Tuning a nanobody against a DUF1987 protein

Our target is a DUF1987 domain-containing protein from the Bacteroidota/Chlorobiota group, possibly a single domain of it: MSEDLKIDGTEDSPTIELNAERGEIVISGRSLPEDAFSFYAPVMNWISSYISSPKSESVFIFKLEYFNTASAKQIFKIVGMANDLSKTHKVSVKWYYDEGDRDMLSSGERFSKLTNLPFEYIQN

Our binder starts as this nanobody: QVQLQESGGGLVQPGGSLRLSCAASGDISSIVFMGWYRQSPGKQRELVATIIGGRIIGHVYSVKGRFTISRENAKNAWYLQMNSLKPEDTGVYYCHAFQKGGSQSWGQGTQVTVSS

Computed backbone of the complex, before any changes:
Amino acid sequence: MSEDLKIDGTEDSPTIELNAERGEIVISGRSLPEDAFSFYAPVMNWISSYISSPKSESVFIFKLEYFNTASAKQIFKIVGMANDLSKTHKVSVKWYYDEGDRDMLSSGERFSKLTNLPFEYIQN
Amino acid sequence: QVQLQESGGGLVQPGGSLRLSCAASGDISSIVFMGWYRQSPGKQRELVATIIGGRIIGHVYSVKGRFTISRENAKNAWYLQMNSLKPEDTGVYYCHAFQKGGSQSWGQGTQVTVSS
Repeated sequence: MSEDLKIDGTEDSPTIELNAERGEIVISGRSLPEDAFSFYAPVMNWISSYISSPKSESVFIFKLEYFNTASAKQIFKIVGMANDLSKTHKVSVKWYYDEGDRDMLSSGERFSKLTNLPFEYIQN
Repeated sequence: QVQLQESGGGLVQPGGSLRLSCAASGDISSIVFMGWYRQSPGKQRELVATIIGGRIIGHVYSVKGRFTISRENAKNAWYLQMNSLKPEDTGVYYCHAFQKGGSQSWGQGTQVTVSS
């Protein structure tokens, strides 16, 4: 199966930690890549492989300080993949936001409306 | 279409080093990311390291600090520098390109054997 993979973050792109052994997908930092499709493509590829033989429980964790519109489209796709997995396996989302960041909290709520996933909103 | 050719594999003792090379030809501009995969005996082919857009690097934890993926822009070549090699690193190493539109290209593989 997939090995655990880490993509190192930069000032403008998030750290990605993909843990198949624990069923944990973590995206953290700032998401402003020059080409969001290109940045997230290997993440999409890894998640697709993981979903073909997943753990009984999976947790998708978003600890994003900021993301642009192009990244939002990619994040929607990831949430959609988690939602599809939830039809057959236990899946949850942890969505982090800073105190007073109503925009980040609202973004999580908008993503949640597209799914039947349990979102847990966690204030930093 | 992208064609990939690996080189640099071989037999090496534990603690040794090898540098794998991947030369790409064809529609290079279509490449979204490159990766090195390995297939160990009795296992599936697994990603080892990846480079996105020439500068964003990912790797599996088992090779962190030992393997370094890099690109030489002028030659359309990618490299995997493998240091502190262990017997568990033994396997066939494949260069991989993921292209716009979802197409993937693979090299033929190069054998790496780490043994006394």

We number both chains sequentially, without an antibody scheme. The site has two parts. On a helical stretch of the target, Ser38, Phe39, Ala41 and Pro42 meet the nanobody's CDR1 and CDR2 loops. Near the target's N-terminus, residues Glu3 to Asp8 meet CDR2 and the framework, with backbone hydrogen bonds from binder Ile57 to target Asp8 and from binder His59 to target Lys6.

The structures are models, and every verdict on binding is a prediction drawn from them, with nothing measured. Each trial makes replacements in the best nanobody so far, the template, and is judged against it.

We begin with Ile56 to Ala, in CDR2, where the isoleucine rests on target Phe39. Predicted binding is far weaker. No reliable complex emerges, probably because a lone methyl group cannot cover the aromatic ring as isoleucine does.

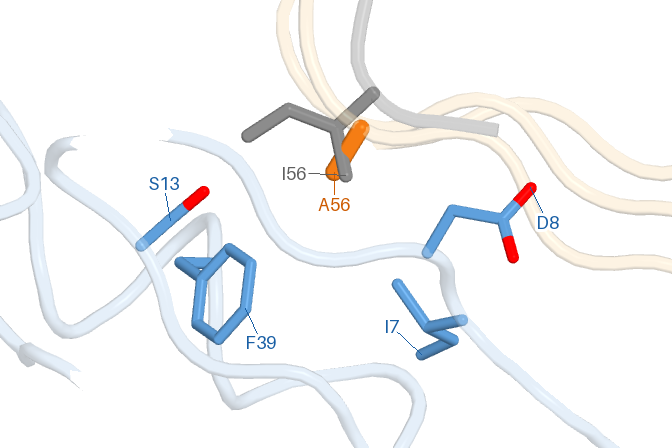
Ile56 to Ala near target Ile7, Asp8, Ser13 and Phe39, with the old side chain gray, the new one orange and target residues blue. Only one of the repeated predictions is pictured each time, with dashes for its possible hydrogen bonds; the discussion ignores those that don't recur across predictions.

Next comes Lys100 to Tyr, in CDR3, where the lysine has no lasting partner. This is computed to be unfavorable, and the binding mode becomes uncertain. No lost contact explains it, though the positive charge may matter near target Asp35.

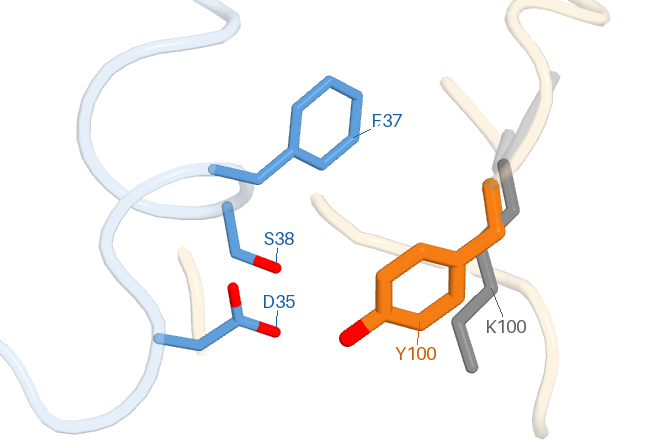
Lys100 to Tyr, overlaid on the template's pose, near target Asp35, Phe37 and Ser38.

Back in CDR2, Ile52 lies against target Ile7 and Pro42, and we try Ile52 to Thr. The replacement is predicted to be very damaging, leaving no dependable pose. This template may rely on the nonpolar contact that a smaller, more polar side chain gives up.

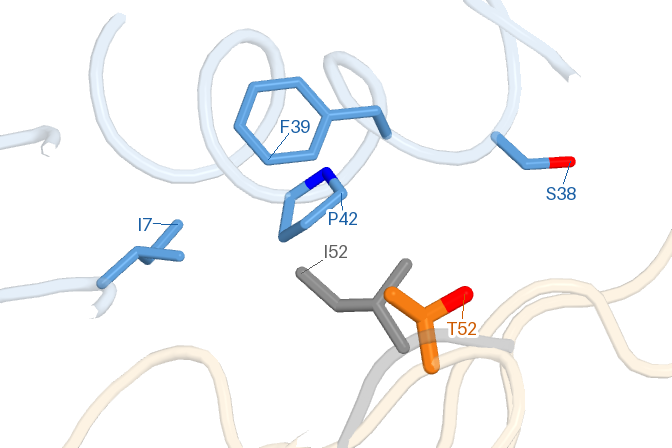
Ile52 to Thr, overlaid on the template's pose, near target Ile7, Ser38, Phe39 and Pro42.

Now take Ile52 to Leu, Arg55 to Val and Ile57 to Gly. Besides those Ile52 contacts, the old residues graze target Glu34 and bond to the Asp8 backbone, respectively. The set is computed to be strongly unfavorable, and placement is unclear. Glycine might loosen the backbone pairing, but we cannot separate the three effects.

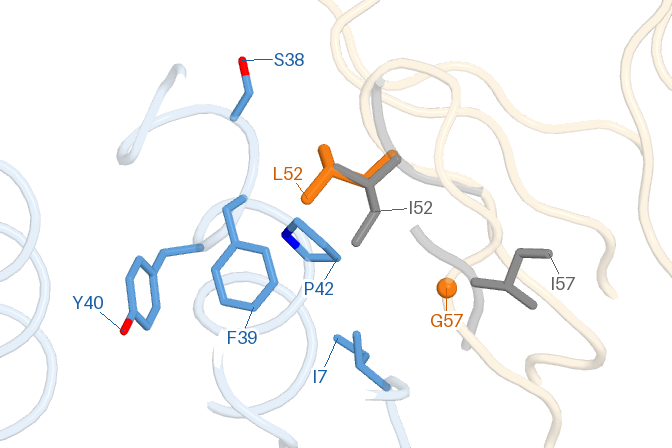
Ile52 to Leu and Ile57 to Gly, overlaid on the template's pose, near target Ile7, Phe39 and Pro42.

The following trial combines Phe33 to Arg, Arg55 to Gln and Ile56 to Val. Phe33, in CDR1, covers target Ala41 and Pro42, while Arg55 brushes Glu34 and Ile56 meets Phe39. Predicted binding is much weaker, with no convincing complex. A charge on that nonpolar patch and a shorter side chain at 56 could both contribute.

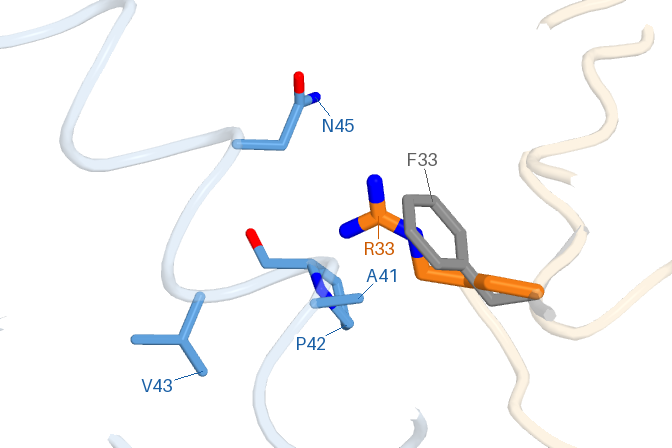
Phe33 to Arg, overlaid on the template's pose, near target Ala41, Pro42 and Asn45.

Consider Val32 to Leu, Phe33 to Met and Gly58 to Ala. Val32 touches target Ser38, Phe33 lies on Ala41 and Pro42, and Gly58 skims Leu5, Lys6 and Ile7. Together they are predicted to be highly damaging, and the pose is unresolved. All three new side chains are nonpolar, so shape may be the issue.

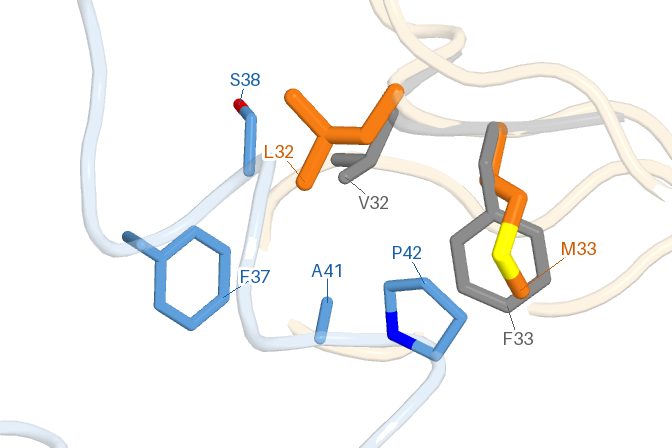
Val32 to Leu and Phe33 to Met, overlaid on the template's pose, near target Phe37, Ser38, Ala41 and Pro42.

In CDR3, we try Gln104 to Leu, where the glutamine only just reaches target Asn45. Predicted binding is far weaker, without a trustworthy pose. So faint a contact does not account for this.

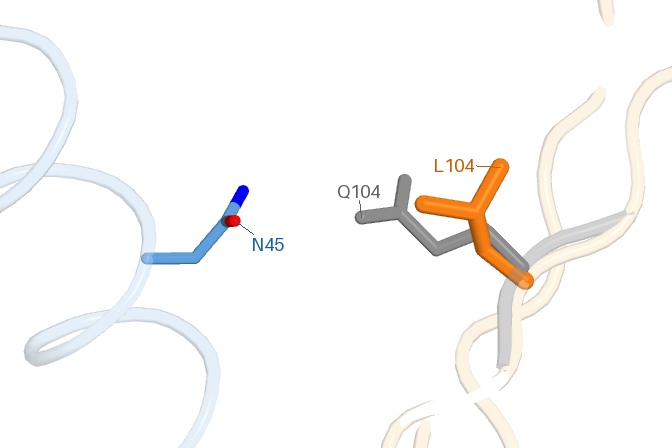
Gln104 to Leu, overlaid on the template's pose, near target Asn45.

In the same loop comes Phe98 to Asn, where the ring grazes target Ala41 and Asn45. This is computed to be favorable and becomes the template. Asn98 keeps only a light touch on Asn45. A small polar group may suit this edge of the site, though no new bond explains the gain.

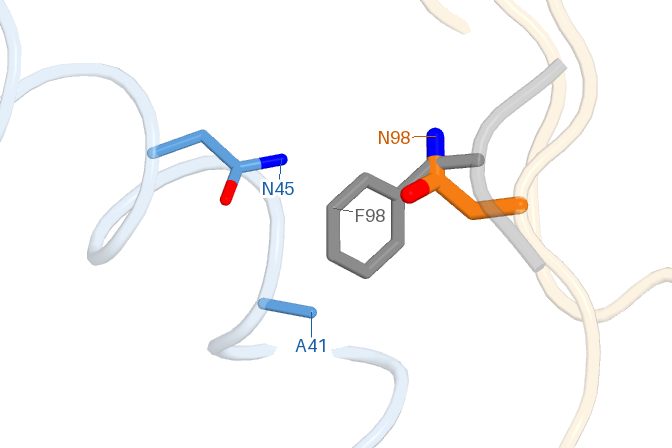
Phe98 to Asn near target Ala41 and Asn45.

We then combine Phe33 to Leu, Ile52 to Met and Gly58 to Tyr. Phe33 covers target Ala41 and Pro42, Ile52 now meets Ile7, Phe39 and Pro42, and Gly58 skims Leu5 through Ile7. The trio is computed to be very unfavorable, with no settled pose. Tyrosine may crowd the target's strand, although the other replacements could also be responsible.

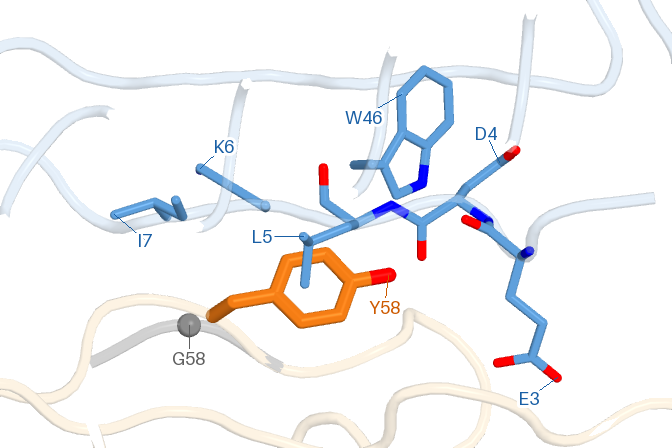
Gly58 to Tyr, overlaid on the template's pose, near target Leu5, Lys6, Ile7 and Trp46.

We revisit Lys100 to Tyr on this template, where the lysine still lacks a steady partner. Predicted binding is much weaker, and again the pose is uncertain. Lost charge remains a possible reason.

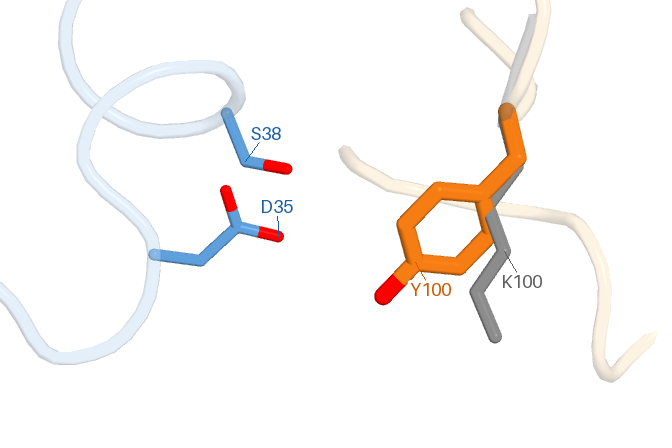
Lys100 to Tyr, overlaid on the template's pose, near target Asp35 and Ser38.

Now comes Ile57 to Thr, at the CDR2 residue whose backbone bonds to target Asp8. It is predicted to be advantageous, so it joins Asn98 in the template. The same hydrogen bond persists, leaving the gain unexplained by contacts. Threonine may keep the strand-friendly branching while suiting polar surroundings better.

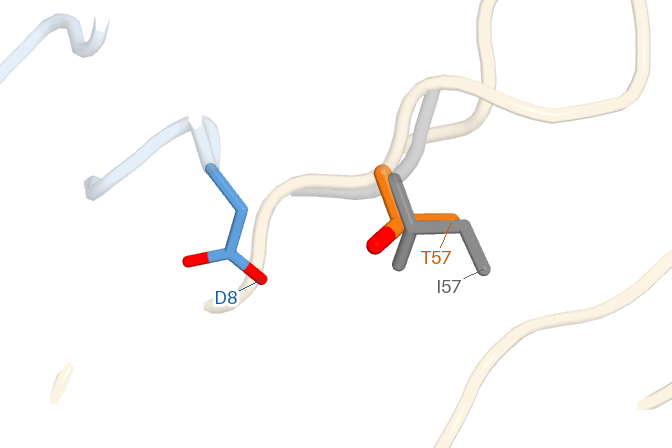
Ile57 to Thr near target Asp8.

Next are Phe33 to Asn, Ile56 to Tyr and Thr57 to Arg, at the residues that contact target Ala41 and Pro42, Phe39, and the Asp8 backbone, respectively. The combination is predicted to be severely damaging, and no credible complex forms. Disturbing both nonpolar contacts at once is a plausible cause.

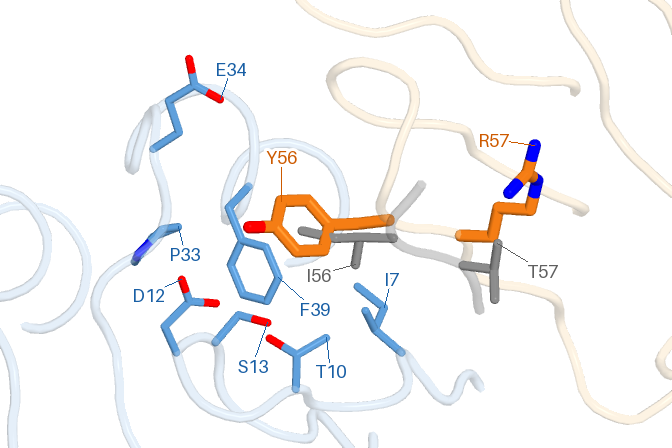
Ile56 to Tyr and Thr57 to Arg near target Ile7, Thr10, Glu34 and Phe39.

We return to Ile52 to Thr, with the isoleucine now against target Ser38, Phe39 and Pro42. It is predicted to be tolerated, with essentially no change, and the template stays. Of those partners Thr52 keeps only Ser38, but binder Val32 gains target Phe37 and binder Phe33 gains Asn45, which may compensate. Compare the earlier attempt: the effect of this replacement appears to depend on the background, which now includes Thr57 and Asn98.

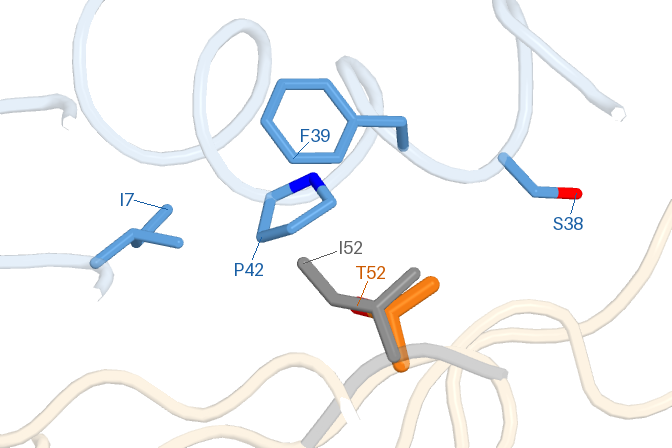
Ile52 to Thr near target Ile7, Ser38, Phe39 and Pro42.

Now take Ile52 to Thr together with Gly53 to Ser and Lys100 to Arg. Ile52 has the same three partners, while neither Gly53 nor Lys100 has a steady one. Predicted binding is stronger, and all three enter the template. Thr52 lies against target Ser38 and Pro42, Ser53 hydrogen-bonds to Ser38, and Arg100 forms a salt bridge with Asp35. Binder Val32 and Phe33 again reach Phe37 and Asn45, and binder Thr50 meets Pro42. Since Thr52 alone is neutral, the new polar bonds probably help, though neither is tested separately.

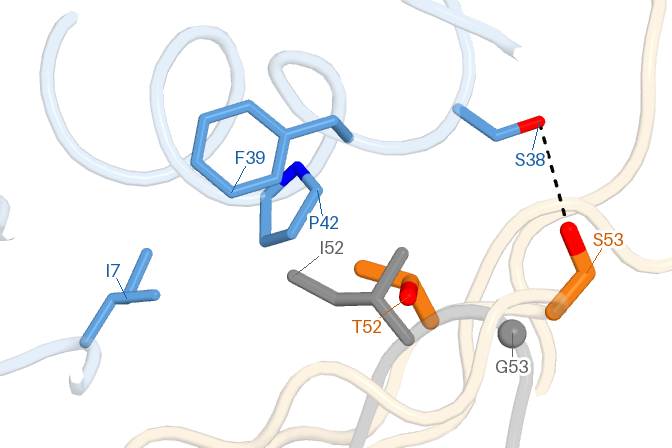
Ile52 to Thr and Gly53 to Ser near target Ile7, Ser38, Phe39 and Pro42.

We try Val32 to Tyr, Thr57 to Val and Asn98 to Val. Val32 sits on target Phe37 and Ser38, Thr57 bonds to the Asp8 backbone, and Asn98 brushes Asn45. This is computed to be strongly unfavorable, with no clear pose. Tyrosine may be too bulky, and the valines remove polar groups at two positions where they were predicted to help.

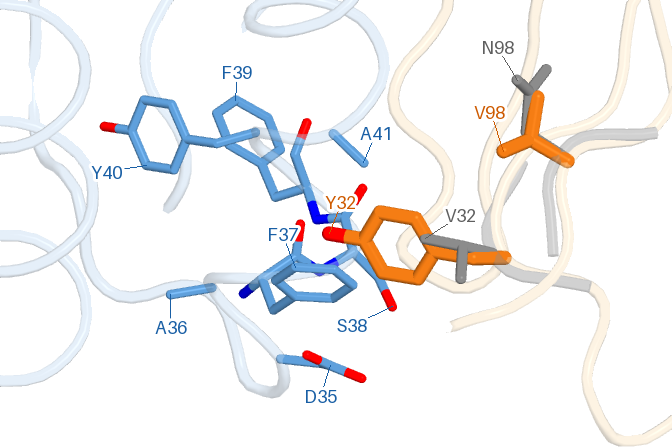
Val32 to Tyr and Asn98 to Val, overlaid on the template's pose, near target Phe37, Ser38 and Ala41.

Then comes Phe33 to Val by itself, where the ring spans target Ala41, Pro42 and Asn45. Predicted binding is far weaker, and the model finds no reliable arrangement. Valine is nonpolar but probably too small to replace a broad, flat ring against proline.

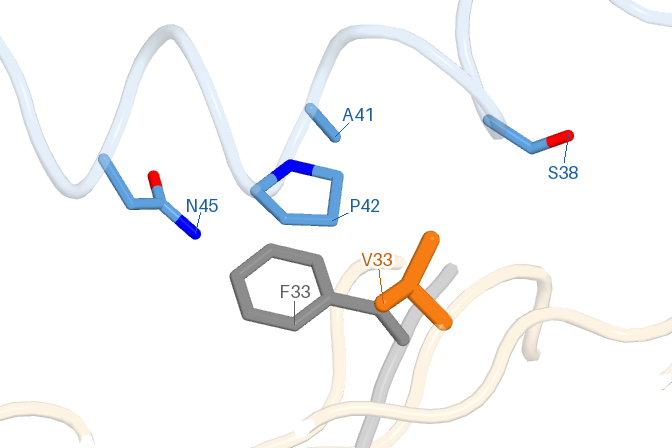
Phe33 to Val near target Ser38, Ala41, Pro42 and Asn45.

In CDR2, we combine Thr50 to Ile, Thr57 to Ile and Gly58 to Ser. Thr50 touches target Pro42, Thr57 bonds to the Asp8 backbone, and Gly58 skims Leu5 through Ile7. The set is predicted to be very damaging, leaving the pose in doubt. It undoes the gain at 57 and may crowd the strand at 58, but no single cause is isolated.

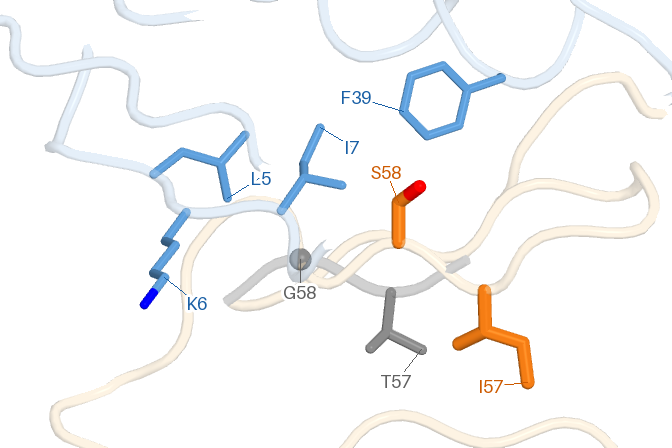
Thr57 to Ile and Gly58 to Ser, overlaid on the template's pose, near target Leu5, Lys6, Ile7 and Phe39.

The best design overall carries Ile52 to Thr, Gly53 to Ser, Ile57 to Thr, Phe98 to Asn and Lys100 to Arg. Its predicted binding is much stronger than at the start, and its interface is modeled with confidence: QVQLQESGGGLVQPGGSLRLSCAASGDISSIVFMGWYRQSPGKQRELVATITSGRITGHVYSVKGRFTISRENAKNAWYLQMNSLKPEDTGVYYCHANQRGGSQSWGQGTQVTVSS

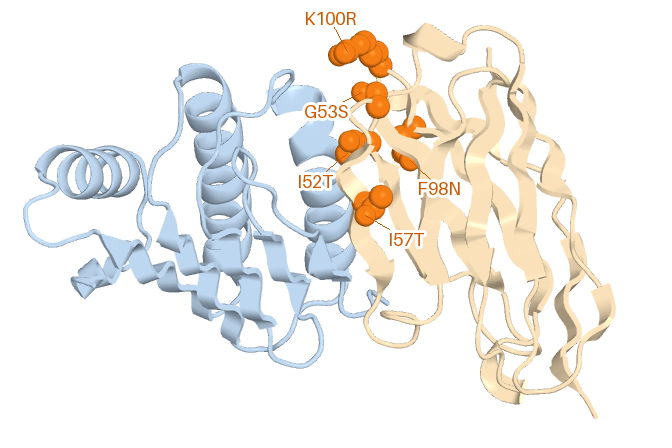
The whole final complex, with the target pale blue, the binder pale orange and side chains that differ from the start as orange spheres.

So what does this target want? Along its helix, the predictions favor nonpolar cover: the binder's Phe33 ring over Ala41 and Pro42, Ile56 against Phe39, and a compact Val32 beside Phe37 and Ser38. Next to these, they favor binder Thr52 and Ser53 at target Ser38, in combination with Arg100 reaching Asp35, and a small polar Asn98 near Asn45.

Along the target's N-terminal stretch, the favored design pairs backbones through binder Thr57 and His59, keeps Gly58 between them, and adds framework hydrogen bonds from Tyr61 to target Asp4 and Glu17 and from Ser62 to Glu3.

The predictions argue against shrinking binder positions 33 or 56, and against tyrosine at 100 or leucine at 104. They also discourage enlarging 32 or 58, although that evidence comes only from combined replacements.